Mutating a nanobody against a Selenomonas ruminantium DUF2442 protein

A tyrosine on one of the target's strands stood out at this site, since a leucine, an arginine and a phenylalanine from the binder all converged on it. The target was a DUF2442 domain-containing protein from Selenomonas ruminantium, and the binder was a 122-residue nanobody. Every structure here was predicted, and every binding verdict was computed from those models rather than measured.

Target sequence: MSELIPSVVQAVSGEDYIVYAYLNDGTIRRKDMAPIVLGALPGSVFAKLADKNIFYNTLTVMNETVAWDINGDRNPRKCIDIDPYSVYEWEIVKDPLENEK

Starting nanobody: QVQLVESGGGLVQPGGSLRLSCAASGFTSIPDLMGWYRQAPGKQRELVARFFSNGYTFYADSVKGRFTISGDNAKNTVYLQMNSLKPEDTAVYYCNALVLDKSVPPRLYGYWGQGTQVTVSS

The predicted pose of the binder on its target:
Amino acid sequence: MSELIPSVVQAVSGEDYIVYAYLNDGTIRRKDMAPIVLGALPGSVFAKLADKNIFYNTLTVMNETVAWDINGDRNPRKCIDIDPYSVYEWEIVKDPLENEK
Amino acid sequence: QVQLVESGGGLVQPGGSLRLSCAASGFTSIPDLMGWYRQAPGKQRELVARFFSNGYTFYADSVKGRFTISGDNAKNTVYLQMNSLKPEDTAVYYCNALVLDKSVPPRLYGYWGQGTQVTVSS
């Protein structure tokens, strides 16, 4: 039985391999993708995201979740995306705007 | 040099309307989001609304149905239409923007305006 979960409405890169996901319930989730993208086995689709130009420039929302449109065609079957249930379990954080000095 | 300039604040009676504007200048890329926070005297600053670069919006529960955020990416401007205003909406309203600077190393910057006073009083 699947549970209804909030959808991702925006994905924003932080420094290095940090991703912030803004969900439609108003929460903001944070993940450090470095272990996944830098530790990816050869042939894994995540290995391509170790290239920071690809990581930053293709990050988007597709399939109502965090995704990378690595082909630039917005084809939902060809993107790299994160299971929405995984994103829902990411650490809830304050809005990065509130991290002012 | 990046600047956010709010306008449209003022004094209004309960039930009235105001439209806030926030003009952004000096950005070299479109912000990932812009929005509004507010702070009443003696209270913590609170989120009012978010306008994401892809057009999605989010509202705090206290303003849903009364406030509408909109944006014009061509003008780097965000608007807050405030209807059915209540004394509880009295606060300084701050525009903000979140921008990823993709230089090396990339840095995420938050920018804030100076605020515009909204007073709802009979």

Residues were numbered sequentially along each chain, without an antibody scheme. That tyrosine was target Tyr22, met by binder Leu33, Arg50 and Phe52. The binder's CDR1 and CDR2 loops also covered target strand residues Val9, Gln10 and Val12. CDR3 lay along target Val12 to Glu15 and reached two helical patches, Tyr56 with Asn57 and Pro96 with Leu97. Each step mutated the incumbent, the best design up to that point, and was judged against it.

1. Adding p.Val104Thr to the binder was predicted to make binding tighter. This CDR3 position made no lasting contact with the target as either valine or threonine, so the contacts did not explain the gain. Exchanging a methyl group for a hydroxyl may have suited a loop position facing water. The variant became the incumbent.

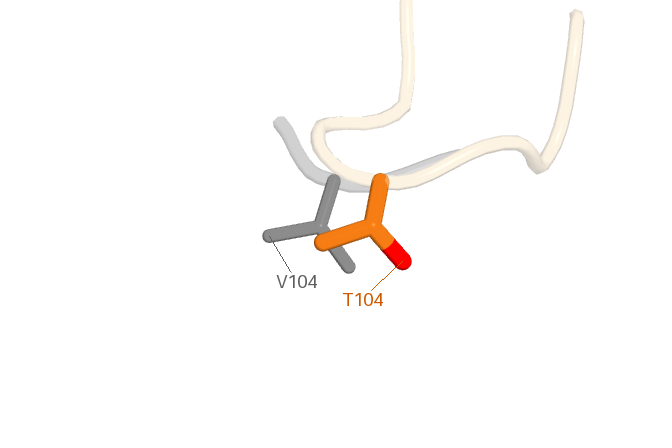
Close-up of p.Val104Thr, with the old side chain gray and the new one orange; target residues, blue in other close-ups, were too distant to be drawn. The close-ups each come from a single predicted structure, whose polar contacts are dashed; the text goes by what most predictions agree on, which may be fewer bonds.

2. The mutation p.Leu98Phe was a large loss for predicted binding. In CDR3, Leu98 had rested against target Pro96 and Leu97, whereas the phenylalanine variant could not be placed reliably on the target. Both side chains are hydrophobic, which suggested that the ring's bulk or flat shape was the problem. Leu98 stayed.

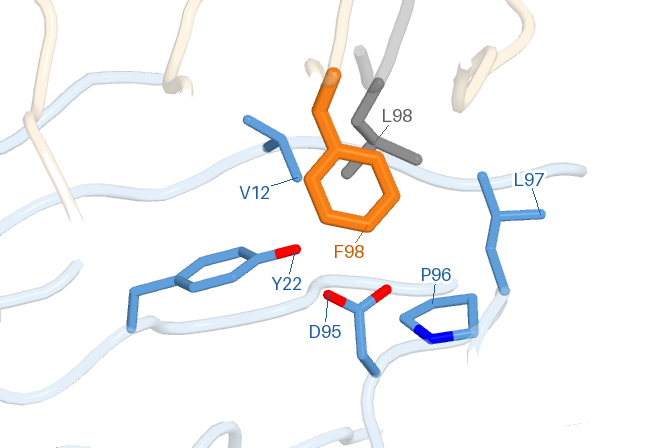
Close-up of p.Leu98Phe with target Val12, Tyr22, Asp95, Pro96 and Leu97.

3. For p.Leu108Phe, the computed verdict was strongly destabilizing for binding. Leu108 of CDR3 had sat in a largely nonpolar patch formed by target Val12, Gly14, Tyr20 and Pro96. With phenylalanine, no convincing bound arrangement emerged, perhaps because a rigid ring could not follow a surface that accommodated a branched side chain. The incumbent was retained.

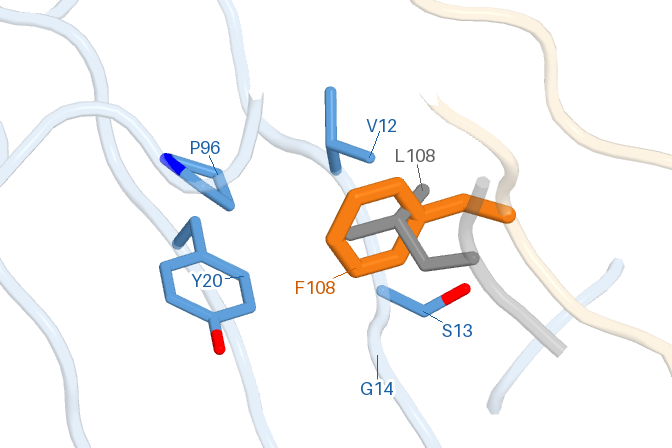
The p.Leu108Phe mutation beside target Val12, Ser13, Gly14, Tyr20 and Pro96.

4. With p.Leu100Gln, predicted binding increased. Leu100 in CDR3 had simply leaned on target Ser13. Glutamine hydrogen-bonded to both the backbone and side chain of that serine and lay against target Val12. Binder Leu108 also gained contact with target Ser13, while binder Leu98 lost target Pro96. The amide probably helped by satisfying polar groups that leucine could only cover. Gln100 joined Thr104 in the incumbent.

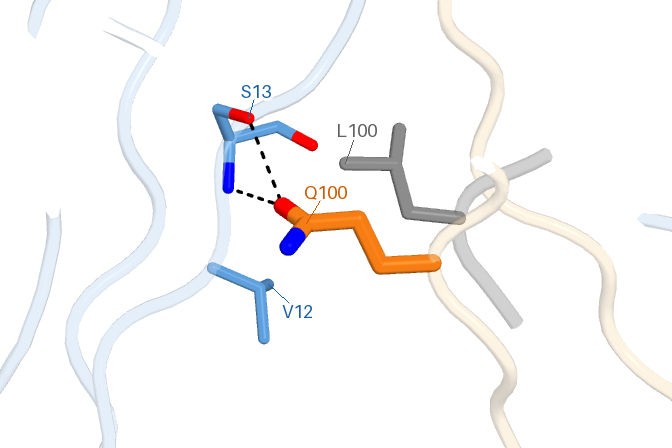
Close-up of p.Leu100Gln with target Val12 and Ser13.

5. The p.Ser53Met variant's modelled grip on the target was far looser than before. Ser53 in CDR2 had hydrogen-bonded to target Gln10, which methionine only grazed. The likely cost was the loss of a short polar link, with the longer, greasy side chain finding little to rest on in return. Ser53 was kept.

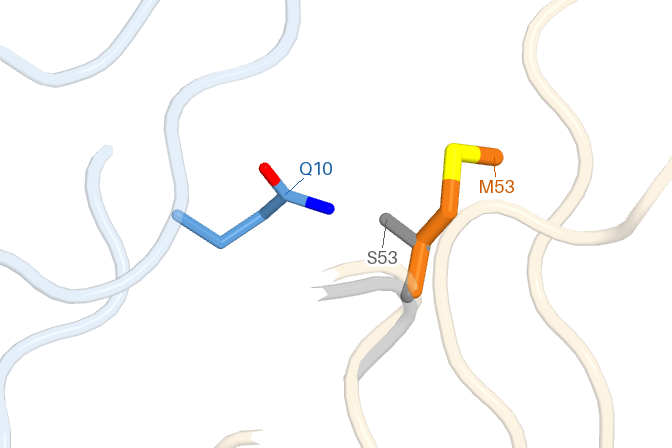
The p.Ser53Met mutation beside target Gln10.

6. Compared with the incumbent, the binder carrying p.Pro106Trp showed essentially no change in predicted affinity. Pro106 in CDR3 had contacted target Tyr56. Tryptophan kept that contact and lay against target Glu15, with which it also formed a hydrogen bond between backbones. Binder Pro105 gained a backbone hydrogen bond to target Ser13 and contact with target Tyr56, but binder Leu108 lost target Gly14. The added contacts brought no net benefit, and Pro106 stayed.

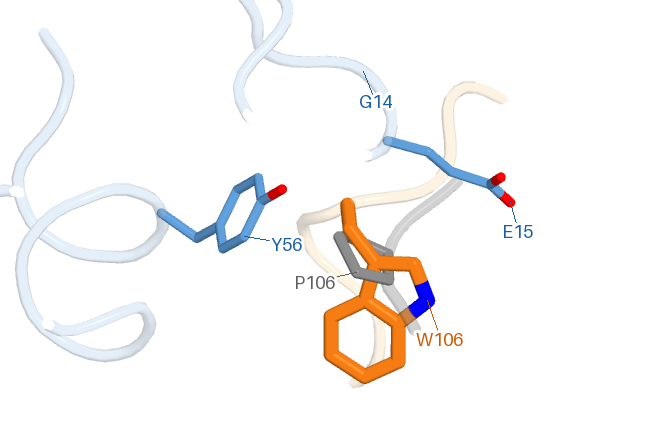
Close-up of p.Pro106Trp with target Gly14, Glu15 and Tyr56.

7. Introducing p.Gln100Thr was predicted to weaken binding. Threonine only brushed target Val12 and Ser13, without glutamine's hydrogen bonds to the serine, and binder Leu108 lost touch with target Ser13 and Gly14. Polarity alone was apparently insufficient at this CDR3 position, where the side chain also seemed to need glutamine's reach. Gln100 remained.

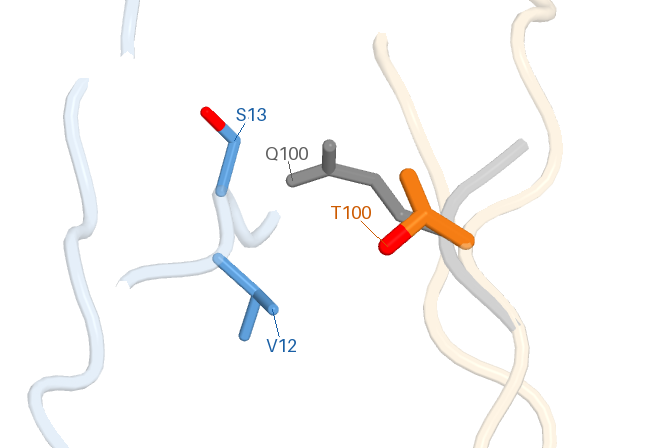
The p.Gln100Thr mutation beside target Val12 and Ser13.

8. The mutation p.Tyr56Asn, in the binder's CDR2, was a large loss for computed binding. The binder's tyrosine had rested on target Val9, and asparagine did too, so the identity of the partner did not explain the drop. A small polar amide was plausibly a poor substitute for a broad ring against a hydrophobic valine. The incumbent stood.

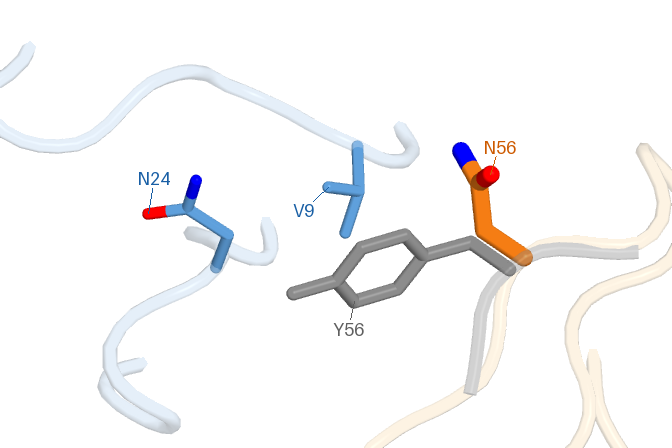
Close-up of binder p.Tyr56Asn with target Val9 and Asn24.

9. For p.Tyr56Ala at the same binder position, the predicted verdict was destabilizing for binding. Alanine also kept contact with target Val9, and its penalty was milder than asparagine's. One reading was that both mutations gave up the ring's surface, while asparagine additionally set a polar group against the valine. The binder kept Tyr56.

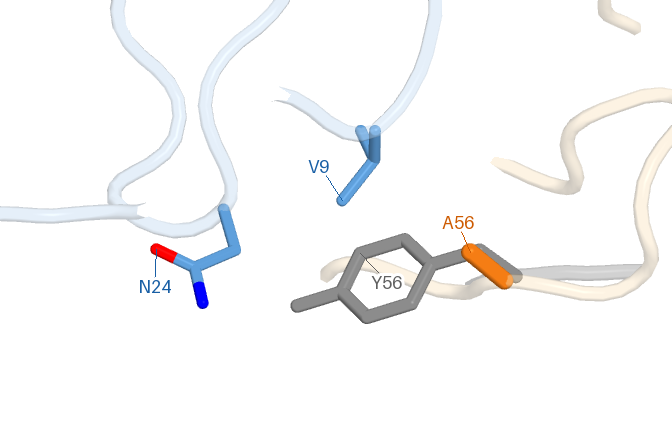
Close-up of binder p.Tyr56Ala with target Val9 and Asn24.

10. With p.Leu108His, computed binding decreased. Leucine had touched target Val12, Ser13, Gly14, Tyr20 and Pro96. Histidine retained Val12 and hydrogen-bonded to the backbone and side chain of Ser13, but let go of the rest. Binder Gln100 also lost contact with target Val12. The new hydrogen bonds seemingly could not repay the lost nonpolar fit, and Leu108 was retained.

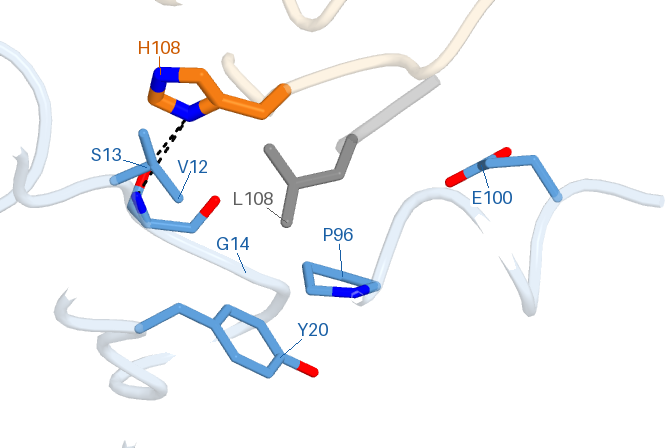
The p.Leu108His mutation among target Val12, Ser13, Gly14, Tyr20, Pro96 and Glu100.

11. The p.Asp32Pro variant's predicted grip was tighter than before. Asp32 in CDR1 had made a backbone hydrogen bond to target Gln10 and touched target Val12. Proline preserved both and also settled against Gln10, although binder Tyr37 lost its hydrogen bond to target Asp95. The proline ring may have added close packing while holding the backbone in a useful shape. Pro32 was carried forward with Gln100 and Thr104.

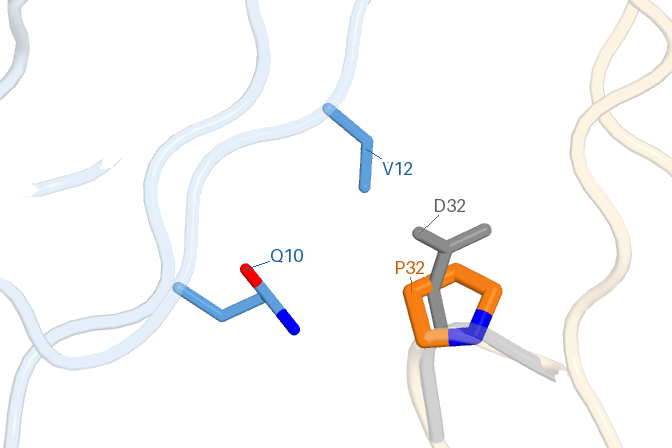
Close-up of p.Asp32Pro with target Gln10 and Val12.

12. Against the new incumbent, a repeat of p.Pro106Trp showed no appreciable change in modelled affinity. Tryptophan again kept proline's contact with target Tyr56 and added both packing and a backbone-to-backbone hydrogen bond with target Glu15. Binder Pro105 gained its backbone hydrogen bond to target Serine 13, and binder Leu108 again lost target Gly14. Gains in one part of CDR3 may have been offset in another. Pro106 stayed.

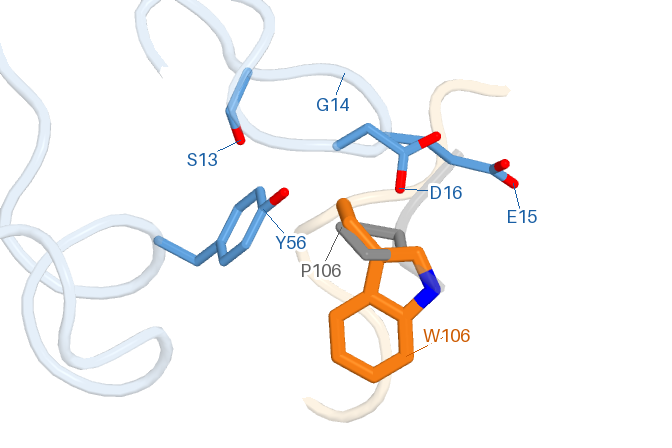
The p.Pro106Trp mutation beside target Ser13, Gly14, Glu15, Asp16 and Tyr56.

13. Adding p.Lys102Arg was predicted to leave binding about the same. In the incumbent, this CDR3 lysine only skimmed target Tyr56 and Asn57. Arginine, also positively charged, lay against that tyrosine and hydrogen-bonded to its backbone. Such contacts may have been worth little at the rim of the interface, where water competes for polar groups. Lys102 was kept.

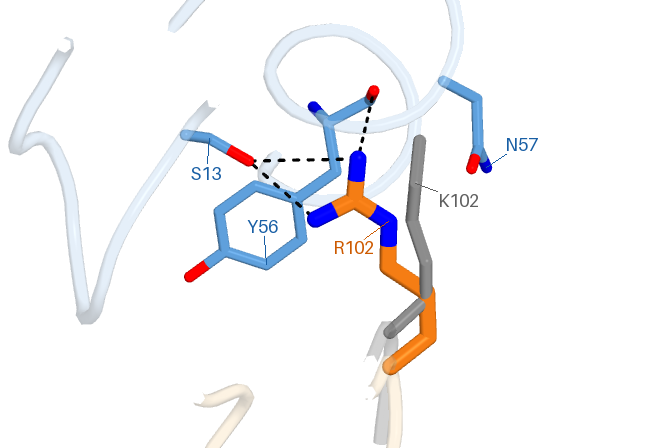
Close-up of p.Lys102Arg with target Ser13, Tyr56 and Asn57.

14. The mutation p.Pro32Asn was a loss for predicted binding. Like the original aspartate, asparagine made the backbone hydrogen bond to target Gln10 and touched target Val12, but lacked proline's packing against Gln10. Binder Tyr37 regained its hydrogen bond to target Asp95, while binder Leu108 lost target Gly14. This supported the idea that the proline ring mattered more than the recovered bond. Pro32 remained.

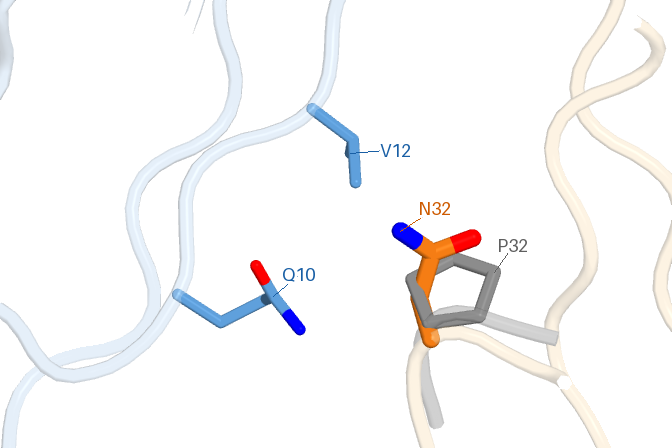
The p.Pro32Asn mutation beside target Gln10 and Val12.

15. For p.Asn54Gly, the computed verdict was roughly neutral for binding. Asn54 in CDR2 had hydrogen-bonded to the backbone of target Val9, whereas glycine had no persistent partner on the target. That bond may have contributed little, or glycine's backbone freedom may have compensated for it. The incumbent kept Asn54.

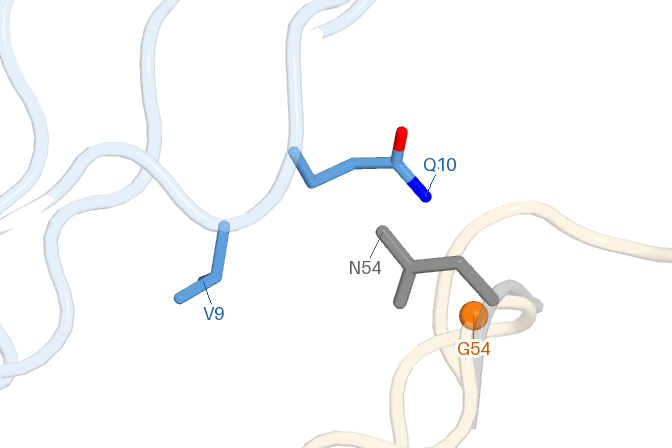
Close-up of p.Asn54Gly with target Val9 and Gln10.

16. With p.Leu108Tyr, predicted binding decreased. Of leucine's target partners, tyrosine kept only Val12, and binder Gln100 lost its hydrogen bonds to target Ser13. A restored bond from binder Tyr37 to target Asp95 and new contact between binder Leu98 and target Val12 did not make up the difference. Alongside phenylalanine and histidine, this suggested that aromatic rings fitted poorly here whatever their polarity. Leu108 stayed.

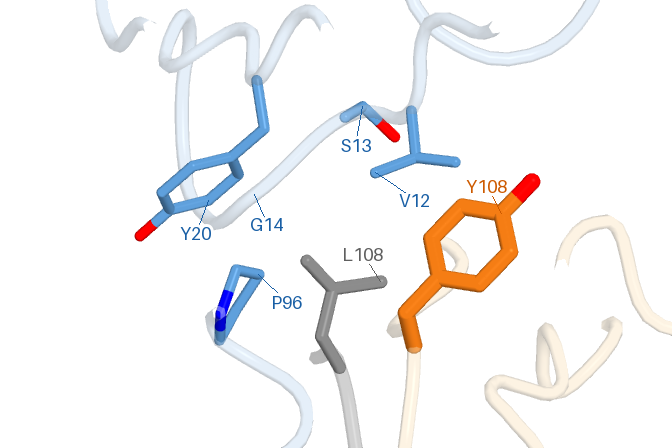
The p.Leu108Tyr mutation among target Val12, Ser13, Gly14, Tyr20 and Pro96.

17. The p.Gly110Ala variant's modelled grip was about as tight as before. Gly110 in CDR3 had scarcely reached target Leu97. Alanine, with its added methyl group, made fuller contact, but binder Leu108 lost target Ser13 and Gly14. The effects may have cancelled, and Gly110 was retained.

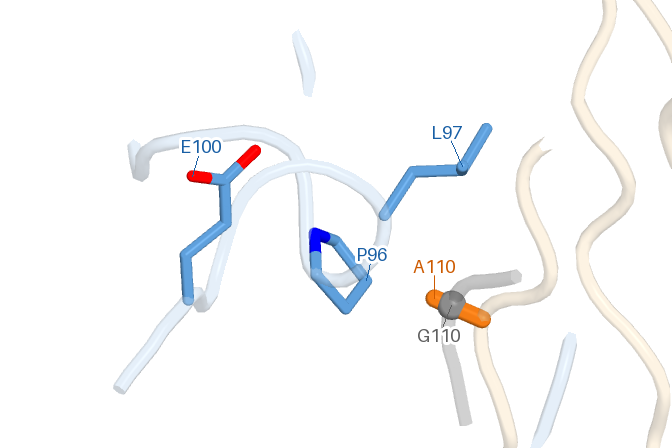
Close-up of p.Gly110Ala with target Pro96, Leu97 and Glu100.

18. Relative to the incumbent, the binder carrying p.Pro32Gly showed a large loss of predicted affinity. Proline had nestled against target Gln10 and Val12 and made a backbone hydrogen bond to Gln10. The glycine variant gave no dependable model of the complex. Removing the side chain and loosening the backbone probably left CDR1 poorly set up for this strand. Pro32 was kept.

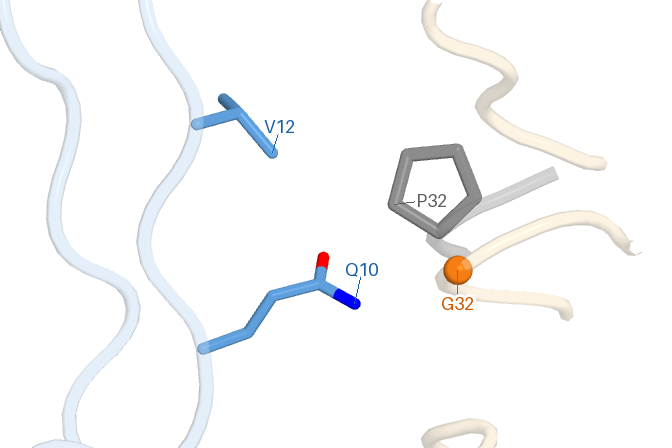
The p.Pro32Gly mutation beside target Gln10 and Val12.

The best design overall was the incumbent from step 11, carrying p.Asp32Pro, p.Leu100Gln and p.Val104Thr. Its predicted binding was far better than that of the starting nanobody, although confidence in the modelled interface was moderate.

Final nanobody: QVQLVESGGGLVQPGGSLRLSCAASGFTSIPPLMGWYRQAPGKQRELVARFFSNGYTFYADSVKGRFTISGDNAKNTVYLQMNSLKPEDTAVYYCNALVQDKSTPPRLYGYWGQGTQVTVSS

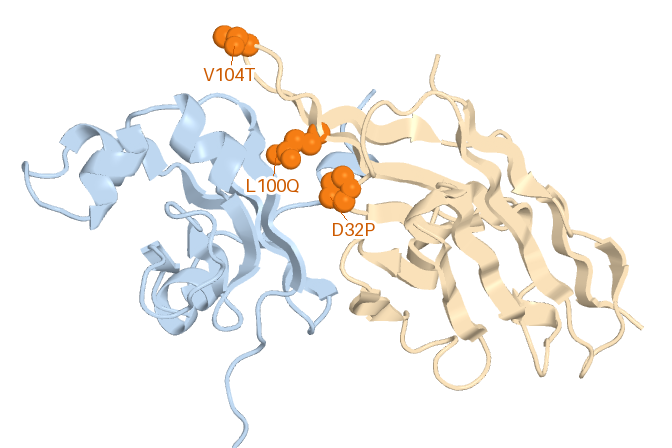
The whole final complex, with the target pale blue, the binder pale orange and the side chains changed by p.Asp32Pro, p.Leu100Gln and p.Val104Thr as orange spheres.

Several binder contacts persisted from start to finish without being tested by mutation. Leu33, Arg50 and Phe52 met target Tyr22, while Arg50 and Arg107 formed salt bridges with target Asp95 and Glu15, respectively. In the framework, Tyr37 held target Glu98 and Trp112 held target Leu97.

Among the tested positions, the predictions favored a binder closely matched to the target strand from Val9 to Gly14. They preferred a rigid proline at binder position 32 against target Gln10 and Val12, a small hydrogen-bonding serine at 53 for target Gln10, a broad tyrosine ring at 56 over target Val9, and a glutamine at 100 long enough to bond with target Ser13. Leucines at binder positions 98 and 108 suited the nonpolar surface around target Pro96 and Leu97, and threonine at 104 was favored without any steady contact. The predictions disfavored phenylalanine at 98, aromatic rings at 108, methionine at 53, smaller side chains at 56, threonine at 100, and asparagine or especially glycine at 32. Extra contacts from binder positions 102, 106 and 110 brought no predicted advantage.